Side-chain edits in a minibinder against ribosomal protein bS16m

The target was small ribosomal subunit protein bS16m.

Target sequence: MLRIRLSRIGKKKKPSYRIVVAEAKAPRDGSYIEWIGTYDPMQNPPAININLDRAQYWLGHGAQPSDPVKRIIEKGNGLAAVGASAAGEDSAAAEEPSEESEA

Starting binder sequence: GDKEIAKIFLDIYEVANEYFDGREEAGEELYSLLKQLLEAIKNLEDKEFIEATKAFFKAFVEGRDDADDKFNLMSVYFVENPALKEEYIKVYNQ

This is the structural model for those sequences.
């Protein structure tokens, strides 16, 4: 079973994470299949960077996001707060709906 | 207050990571810190952080395999609270 989960990086007192696809059995902070993003909550605004194409790919192949990853996705996208206009309508059109047309 | 909560969380973040990295002796310290945190936050307006903290504490005490996941979720809710995050940054820079 594949998971999309947080893999801790950074200092012992500073929260900082990679967002990775890994086997559910893999040790925390151990090996992972793919590094698809970062989460740096200590920045203002918090920096959330997710490669959406890779996230969609793995979700489509049955990878299950962990609870913290679900929360991070709900609160933002992978483009940071500056990407509010990029998360807007025109940027969505630029993405094209190719993800649903792929088998 | 928020500063007290942030000081406790700074210690929890360090000790919990030590515990999950294999230092079993950190477990006694983590337990004590979590009890302090739960008392400090019981009247906090941030119910999501309270509930995430309770869920982590329960998973940790029960020795559940998902305790680390609960710890990460608690940490996400902590930093989503602007007042707590601000105090944490101040304490971290000390």
């Amino acid at each position: 079973m594949l998971r999309i989960r947080l893999s801790r990086i950074g200092k012992k007192k500073k929260p900082s994470y990679r967002i990775v696809v890994a086997e559910a059995k893999a040790p925390r902070d151990g090996s992972y299949i793919e590094w698809i993003g970062t989460y740096d909550p200590m920045q203002n605004p918090p920096a959330i960077n997710i490669n959406l194409d890779r996230a969609q790919y793995w979700l489509g192949h049955g990878a299950q996001p962990s609870d913290p990853v679900k929360r991070i996705i709900e609160k933002g996208n992978g483009l940071a707060a500056v990407g509010a206009s990029a998360a807007g309508e025109d940027s969505a059109a630029a993405e094209e709906p190719s993800e649903e047309s792929e088998a | 207050g928020d500063k007290e909560i942030a000081k406790i969380f700074l210690d929890i973040y360090e000790v919990a990571n030590e515990y999950f990295d294999g230092r079993e002796e950190a477990g006694e310290e983590l337990y004590s810190l979590l009890k302090q945190l739960l008392e400090a936050i019981k009247n906090l307006e941030d119910k999501e952080f309270i509930e995430a903290t309770k869920a982590f504490f329960k998973a940790f005490v029960e020795g559940r395999d998902d305790a680390d996941d609960k710890f990460n979720l608690m940490s996400v809710y902590f930093v989503e609270n602007p007042a707590l995050k601000e105090e944490y940054i101040k304490v971290y820079n000390q």

All structures and binding effects described here were computed, and none was measured.

The first variant carried K70R in the binder's fourth helix, where Lys70 formed a salt bridge with target Asp67. It ranked level with the starting design and was not kept. Arg70 held no lasting contact with the target, which suggested that this bridge contributed little.

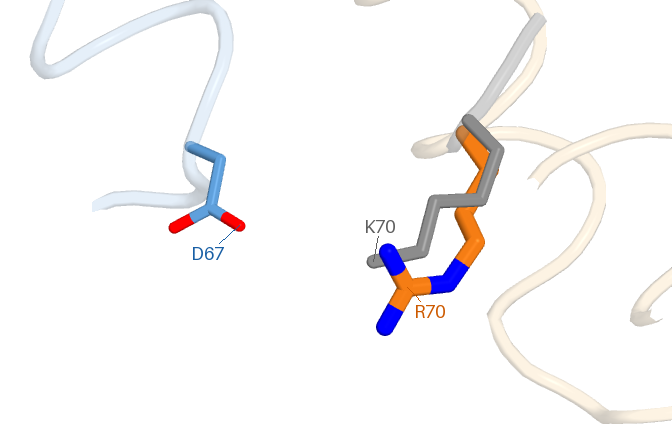
K70R beside target Asp67, with the old side chain in gray, the new one in orange and target residues in blue. In every panel, a dashed line is a polar contact in that particular model; the text follows the consensus of the predictions, so the two can differ.

F20L altered a residue of the binder's first helix, Phe20, that lay against target Arg28. The calculation was indifferent to the edit, and the starting design remained the best so far. Leu20 also rested on Arg28, so an aromatic ring appeared unnecessary there.

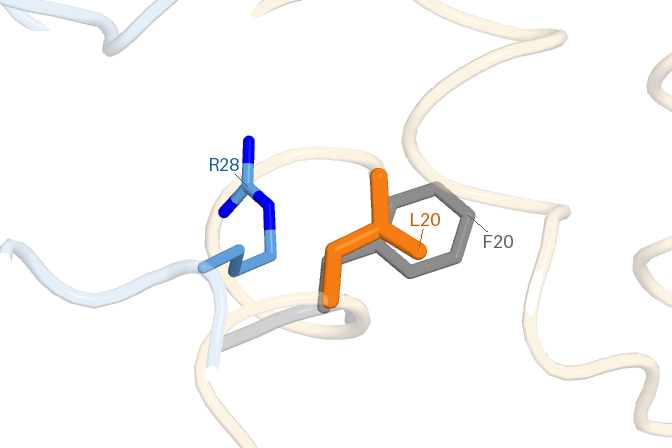
F20L with target Arg28.

In the binder's fifth helix, Y88S replaced a tyrosine that hydrogen-bonded to the backbone of target Lys13 and packed against Pro15 and Met42. The variant was predicted to bind worse and was dropped. It could not be placed reliably on the target. Serine retains a hydroxyl, but probably lacked the reach for that hydrogen bond and the surface to cover the nonpolar side chains.

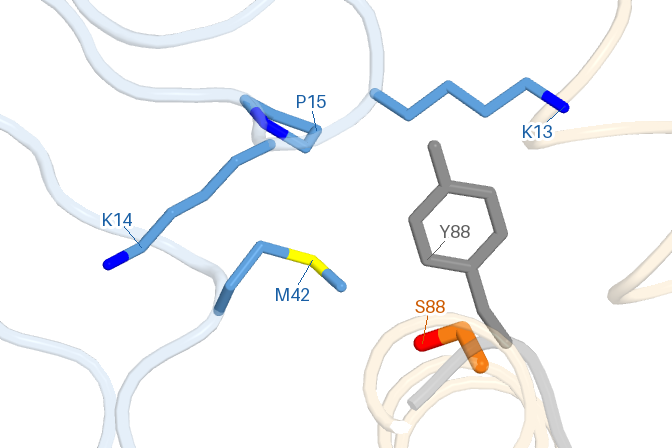
Y88S with target Lys13, Lys14, Pro15 and Met42.

Y13I and E14W were made together in the first helix. Binder Tyr13 lay along the target loop from Lys12 to Pro15 and hydrogen-bonded to target Tyr17, while binder Glu14 touched Lys12 and Lys13. The pair was disfavored by the calculation and set aside. No dependable binding geometry emerged. Losing either the tyrosine ring or an acid beside a lysine-rich loop could have been responsible.

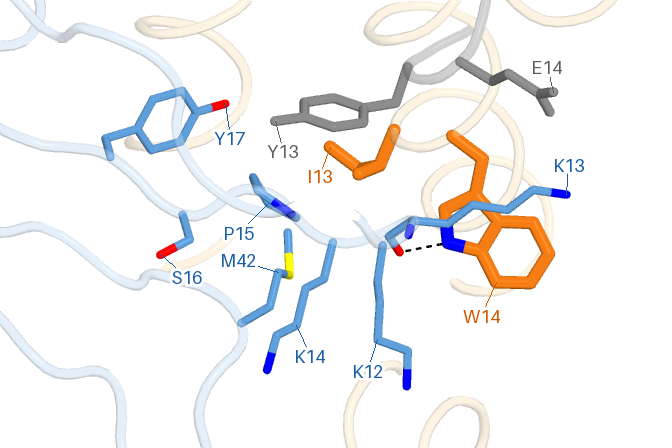
Y13I and E14W with the target stretch from Lys12 to Tyr17, and Met42.

The next edit, N72W, fell in the fourth helix, where binder Asn72 touched target Pro68. It was predicted to be severely damaging and was not retained. The position of the binder became uncertain, plausibly because the large indole could not fit where a small polar side chain had been.

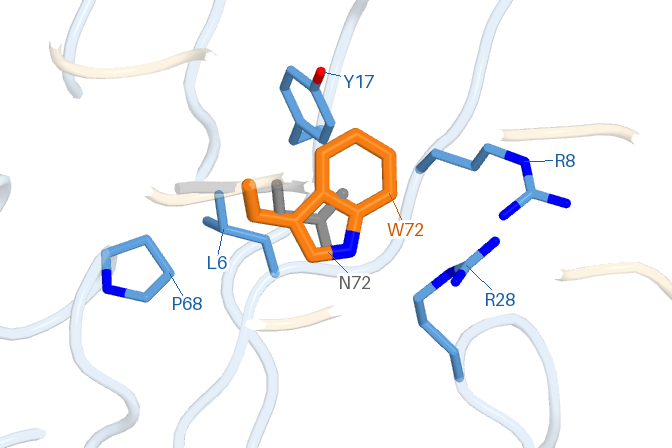
N72W among target Leu6, Arg8, Tyr17, Arg28 and Pro68.

E80K reversed the charge of binder Glu80, which lay against Arg71 and Lys75 of a target helix and formed a salt bridge with Arg71. This variant ranked far lower than the starting design and was discarded. The calculation gave no trustworthy arrangement of the complex. A lysine facing these basic residues would be expected to turn attraction into repulsion.

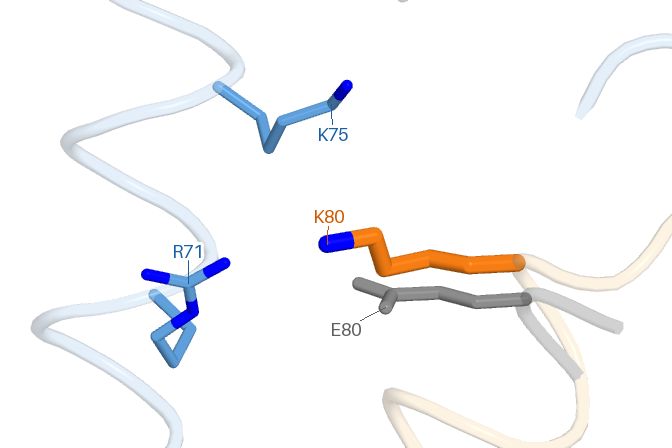
E80K with target Arg71 and Lys75.

F20L was then combined with V79A. Binder Phe20 contacted target Arg28, and Val79, in the fourth helix, contacted target Pro41. The variant was predicted to bind better and became the best design so far. Leu20 and Ala79 kept the same partners, and binder Val76 gained contact with target Tyr39, although binder Tyr13 and Tyr88 lost touch with Lys14 and Pro15, respectively. Since F20L alone had been neutral, the gain probably came from V79A, by itself or in concert with Leu20. The smaller alanine may have let the helix settle closer to the target.

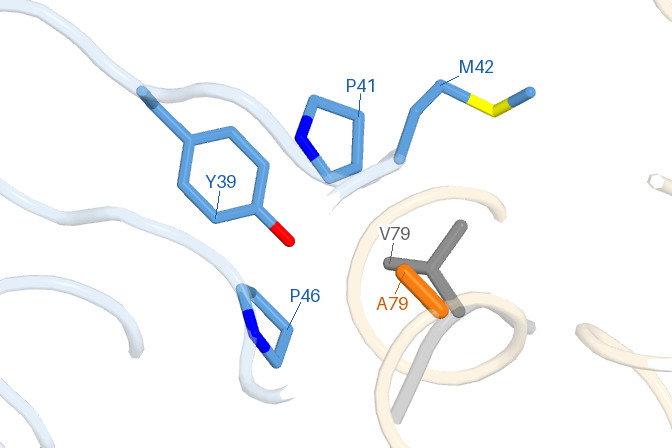
V79A with target Tyr39, Pro41, Met42 and Pro46.

K70R was tried on this new background, in which binder Lys70 still paired with target Asp67. The edit was predicted to be tolerated without benefit, and Lys70 stayed. This time the arginine lay against Asp67 and preserved the salt bridge, and binder Tyr88 regained target Pro15. A neutral result both with and without the bridge again pointed to a minor role for it.

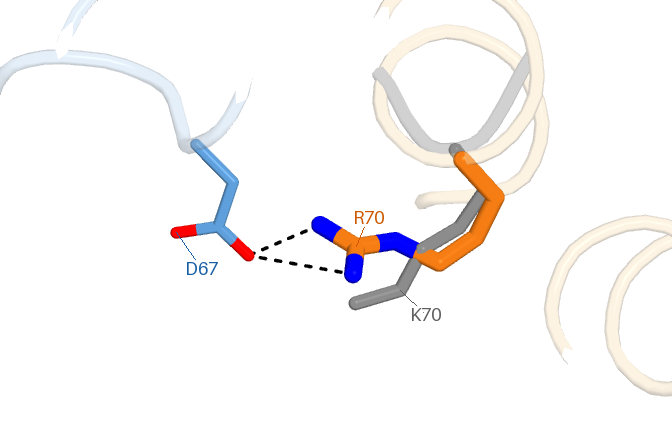
K70R with target Asp67.

Another variant joined L10K with K70L. Binder Leu10, in the first helix, rested on target Lys13, and Lys70 was the partner of target Asp67. It was expected to be a much weaker binder, and neither edit was kept. No reliable complex was obtained. Repulsion between the new lysine and the target's lysine-rich loop was a plausible cause, but the effect of K70L could not be separated from it.

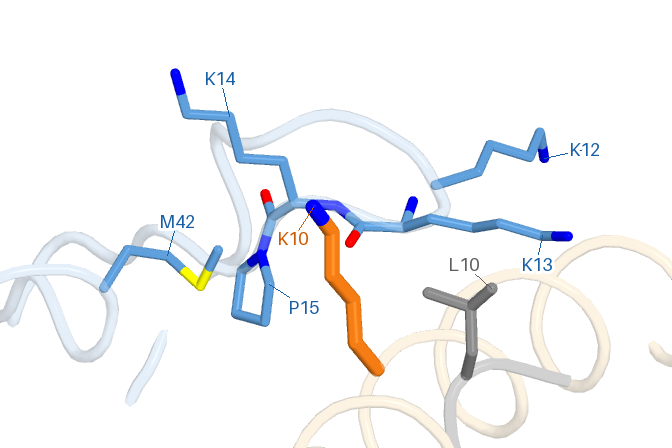
L10K, with the variant laid onto the earlier design's pose, near target Lys12, Lys13, Lys14, Pro15 and Met42.

N72D put an acid in place of the binder asparagine that touched target Pro68. The ranking was essentially unchanged, so Asn72 remained. Asp72 packed against target Leu6 and Pro68 and formed a salt bridge with Arg28, while binder Asp68 lost its own bridge to that arginine. One ion pair seemed simply to have replaced another. Unlike tryptophan, a side chain of asparagine's size was accommodated.

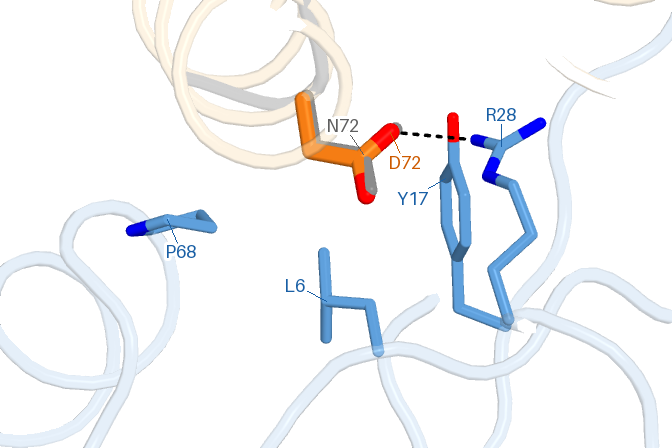
N72D with target Leu6, Tyr17, Arg28 and Pro68.

L10F and E80M together replaced the binder leucine on target Lys13 and the glutamate bridged to target Arg71. The variant ranked lower than the best design so far and was not pursued. Phe10 made no persistent contact, and Met80 lay against target Lys75 with no charge to offer Arg71. Either loss could have mattered, though the result agreed with E80K in suggesting that position 80 benefits from an acid.

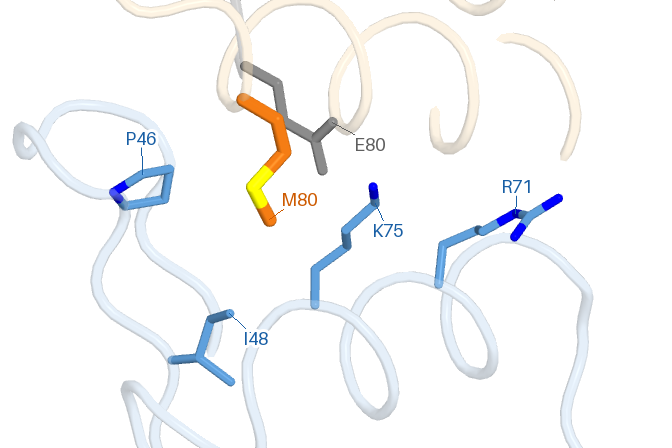
E80M with target Pro46, Ile48, Arg71 and Lys75.

In the fifth helix, I89L changed a binder isoleucine that only grazed target Met42. Predicted binding was neither better nor worse, and the edit was left out. Leu89 made fuller contact with Met42, but this apparently added little at the margin of the interface.

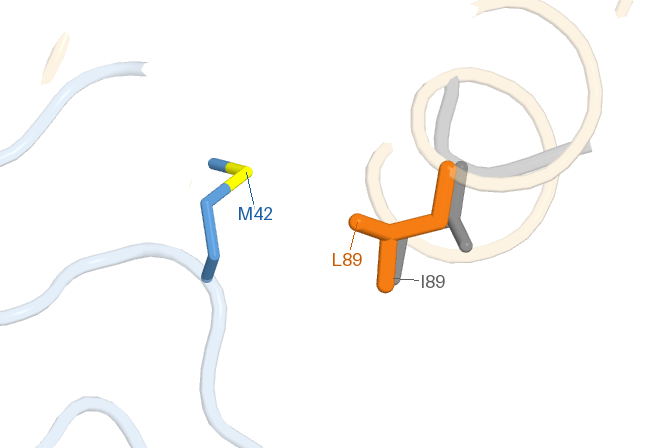
I89L with target Met42.

N17S was paired with S75T. Binder Asn17, in the first helix, lay against target Arg8 and hydrogen-bonded to Arg28, whereas Ser75, in the fourth, only brushed target Tyr17. The calculation favored this variant, and both edits were carried forward. Ser17 scarcely reached Arg8, but Thr75 packed against target Pro15 and Tyr17. Binder Tyr13 and Phe71 also came to rest on Arg8, and binder Asp68 gained a salt bridge to it. In exchange, binder Asp21 lost its bridge to Arg8, Leu20 its packing on Arg28, and Tyr13 its hydrogen bond to target Tyr17. The smaller serine may have freed room around Arg8, and threonine's methyl group may have filled a gap, but neither edit was tested alone.

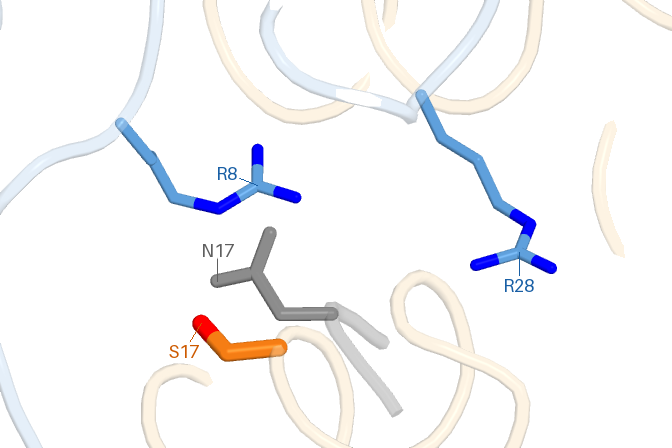
N17S with target Arg8 and Arg28.

D69M and K85Q followed. Binder Asp69, in the fourth helix, lightly touched target Arg3, Arg5, Ser66 and Pro68. Binder Lys85, in the fifth, hydrogen-bonded to the backbone of target Pro41 and Gln43 and lay against Asn44. The combination was strongly disfavored and was rejected. The binder had no well-defined position on the target. Glutamine is shorter than lysine and uncharged, so it may have failed to hold the loop's backbone carbonyls, although removing an acid near arginines could also have been costly.

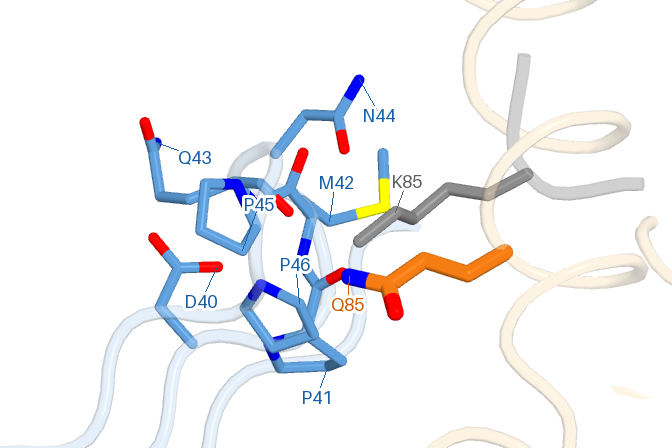
K85Q, with the variant laid onto the earlier design's pose, beside the target stretch from Asp40 to Pro46.

L10M was a single edit to the binder leucine resting on target Lys13. It was predicted to be advantageous and gave a new best design so far. Met10 kept that contact, while binder Leu20 gained a backbone hydrogen bond to target Arg28 and Asp21 recovered its salt bridge with Arg8. A flexible, unbranched side chain may have fitted better along the lysine and let the first helix shift, though the local contacts alone did not explain the gain.

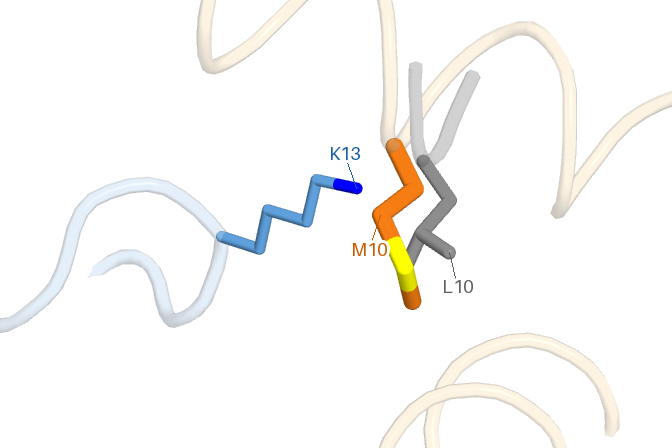
L10M with target Lys13.

M10Y and L73H were introduced together. Binder Met10 lay on target Lys13, and Leu73, in the fourth helix, on target Asp67 and Pro68. This variant was expected to be a weaker binder, so Met10 and Leu73 were retained. Tyr10 touched Lys13 and added a backbone hydrogen bond to it, and His73 kept the leucine's partners. Elsewhere, however, binder Leu20 lost its hydrogen bond to Arg28, Asp69 a salt bridge to Arg3, and Thr75 its contact with Pro15. One or both rings may have displaced the binder slightly.

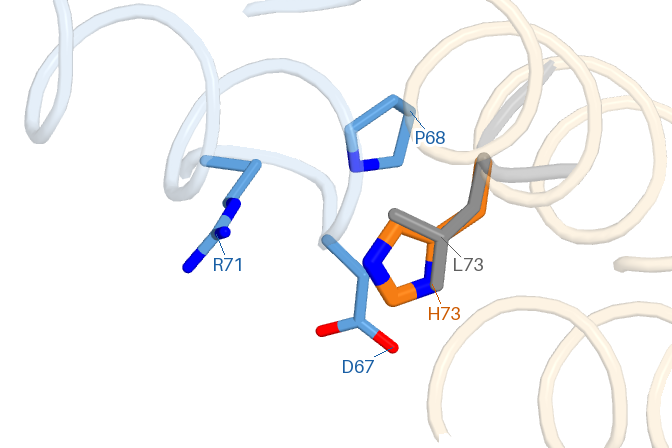
L73H with target Asp67, Pro68 and Arg71.

L20D was combined with D68Q. Binder Leu20 had a backbone hydrogen bond with target Arg28, while Asp68, in the fourth helix, formed salt bridges with Arg8 and Arg28 and packed against the latter. The variant was predicted to bind worse and was not adopted. Asp20 kept the hydrogen bond and paired with Arg8, but Gln68 only skimmed Arg8, Arg28 and Asp29. Binder Asp21 also lost its bridge to Arg8, and Thr75 its contact with Pro15. The new acid apparently did not compensate for the ion pairs lost, though the two edits could not be judged separately.

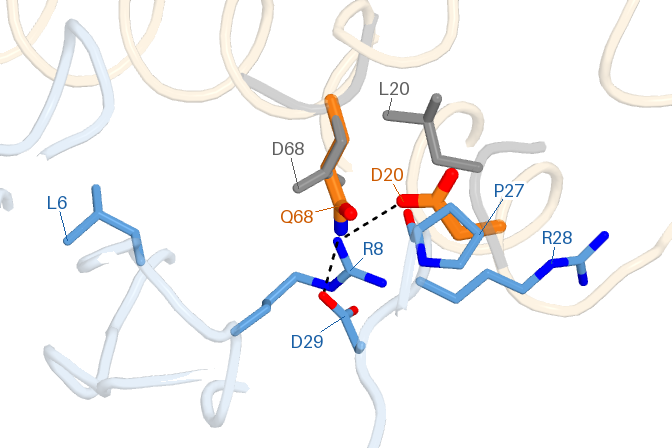
D68Q and L20D with target Leu6, Arg8, Pro27, Arg28 and Asp29.

The best design overall carried L10M, N17S, F20L, S75T and V79A. It was predicted to bind far better than the starting design, with a confidently modelled interface.

Final binder sequence: GDKEIAKIFMDIYEVASEYLDGREEAGEELYSLLKQLLEAIKNLEDKEFIEATKAFFKAFVEGRDDADDKFNLMTVYFAENPALKEEYIKVYNQ

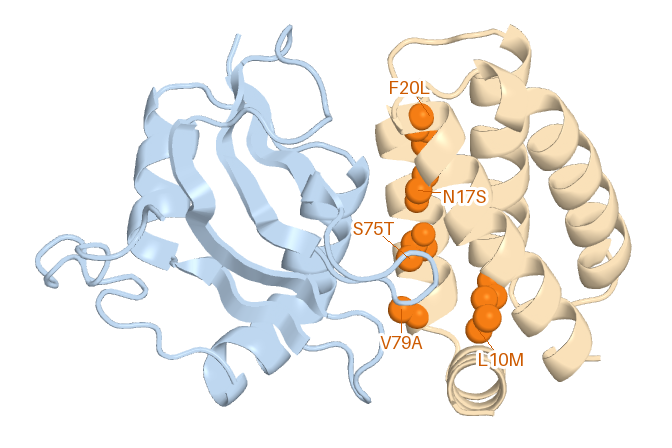
The final complex, with the target in pale blue, the binder in pale orange and the side chains that differ from the start as orange spheres.

Overall, the predictions favored a binder that met this basic surface with well-placed acids and close packing. Among single edits, the clearest preferences were for Glu80 opposite target Arg71, Tyr88 against Lys13, Pro15 and Met42, and a small polar residue at binder position 72. A small side chain at position 79 beside target Pro41 and a flexible methionine at position 10 along Lys13 were also favored. Paired edits gave less direct support for binder Ser17 and Asp68 near Arg8, Thr75 on Pro15 and Tyr17, Tyr13 and Glu14 along the lysine-rich loop, Asp69 near Arg3, Leu73 on Pro68, and Lys85 against the backbone of Pro41 and Gln43. Conservative edits at binder positions 20, 70 and 89 made little difference. The predictions argued against lysine at position 80, tryptophan at 72 and shortening Tyr88, and more tentatively against a positive charge or a ring at position 10 and the loss of the acid at 68.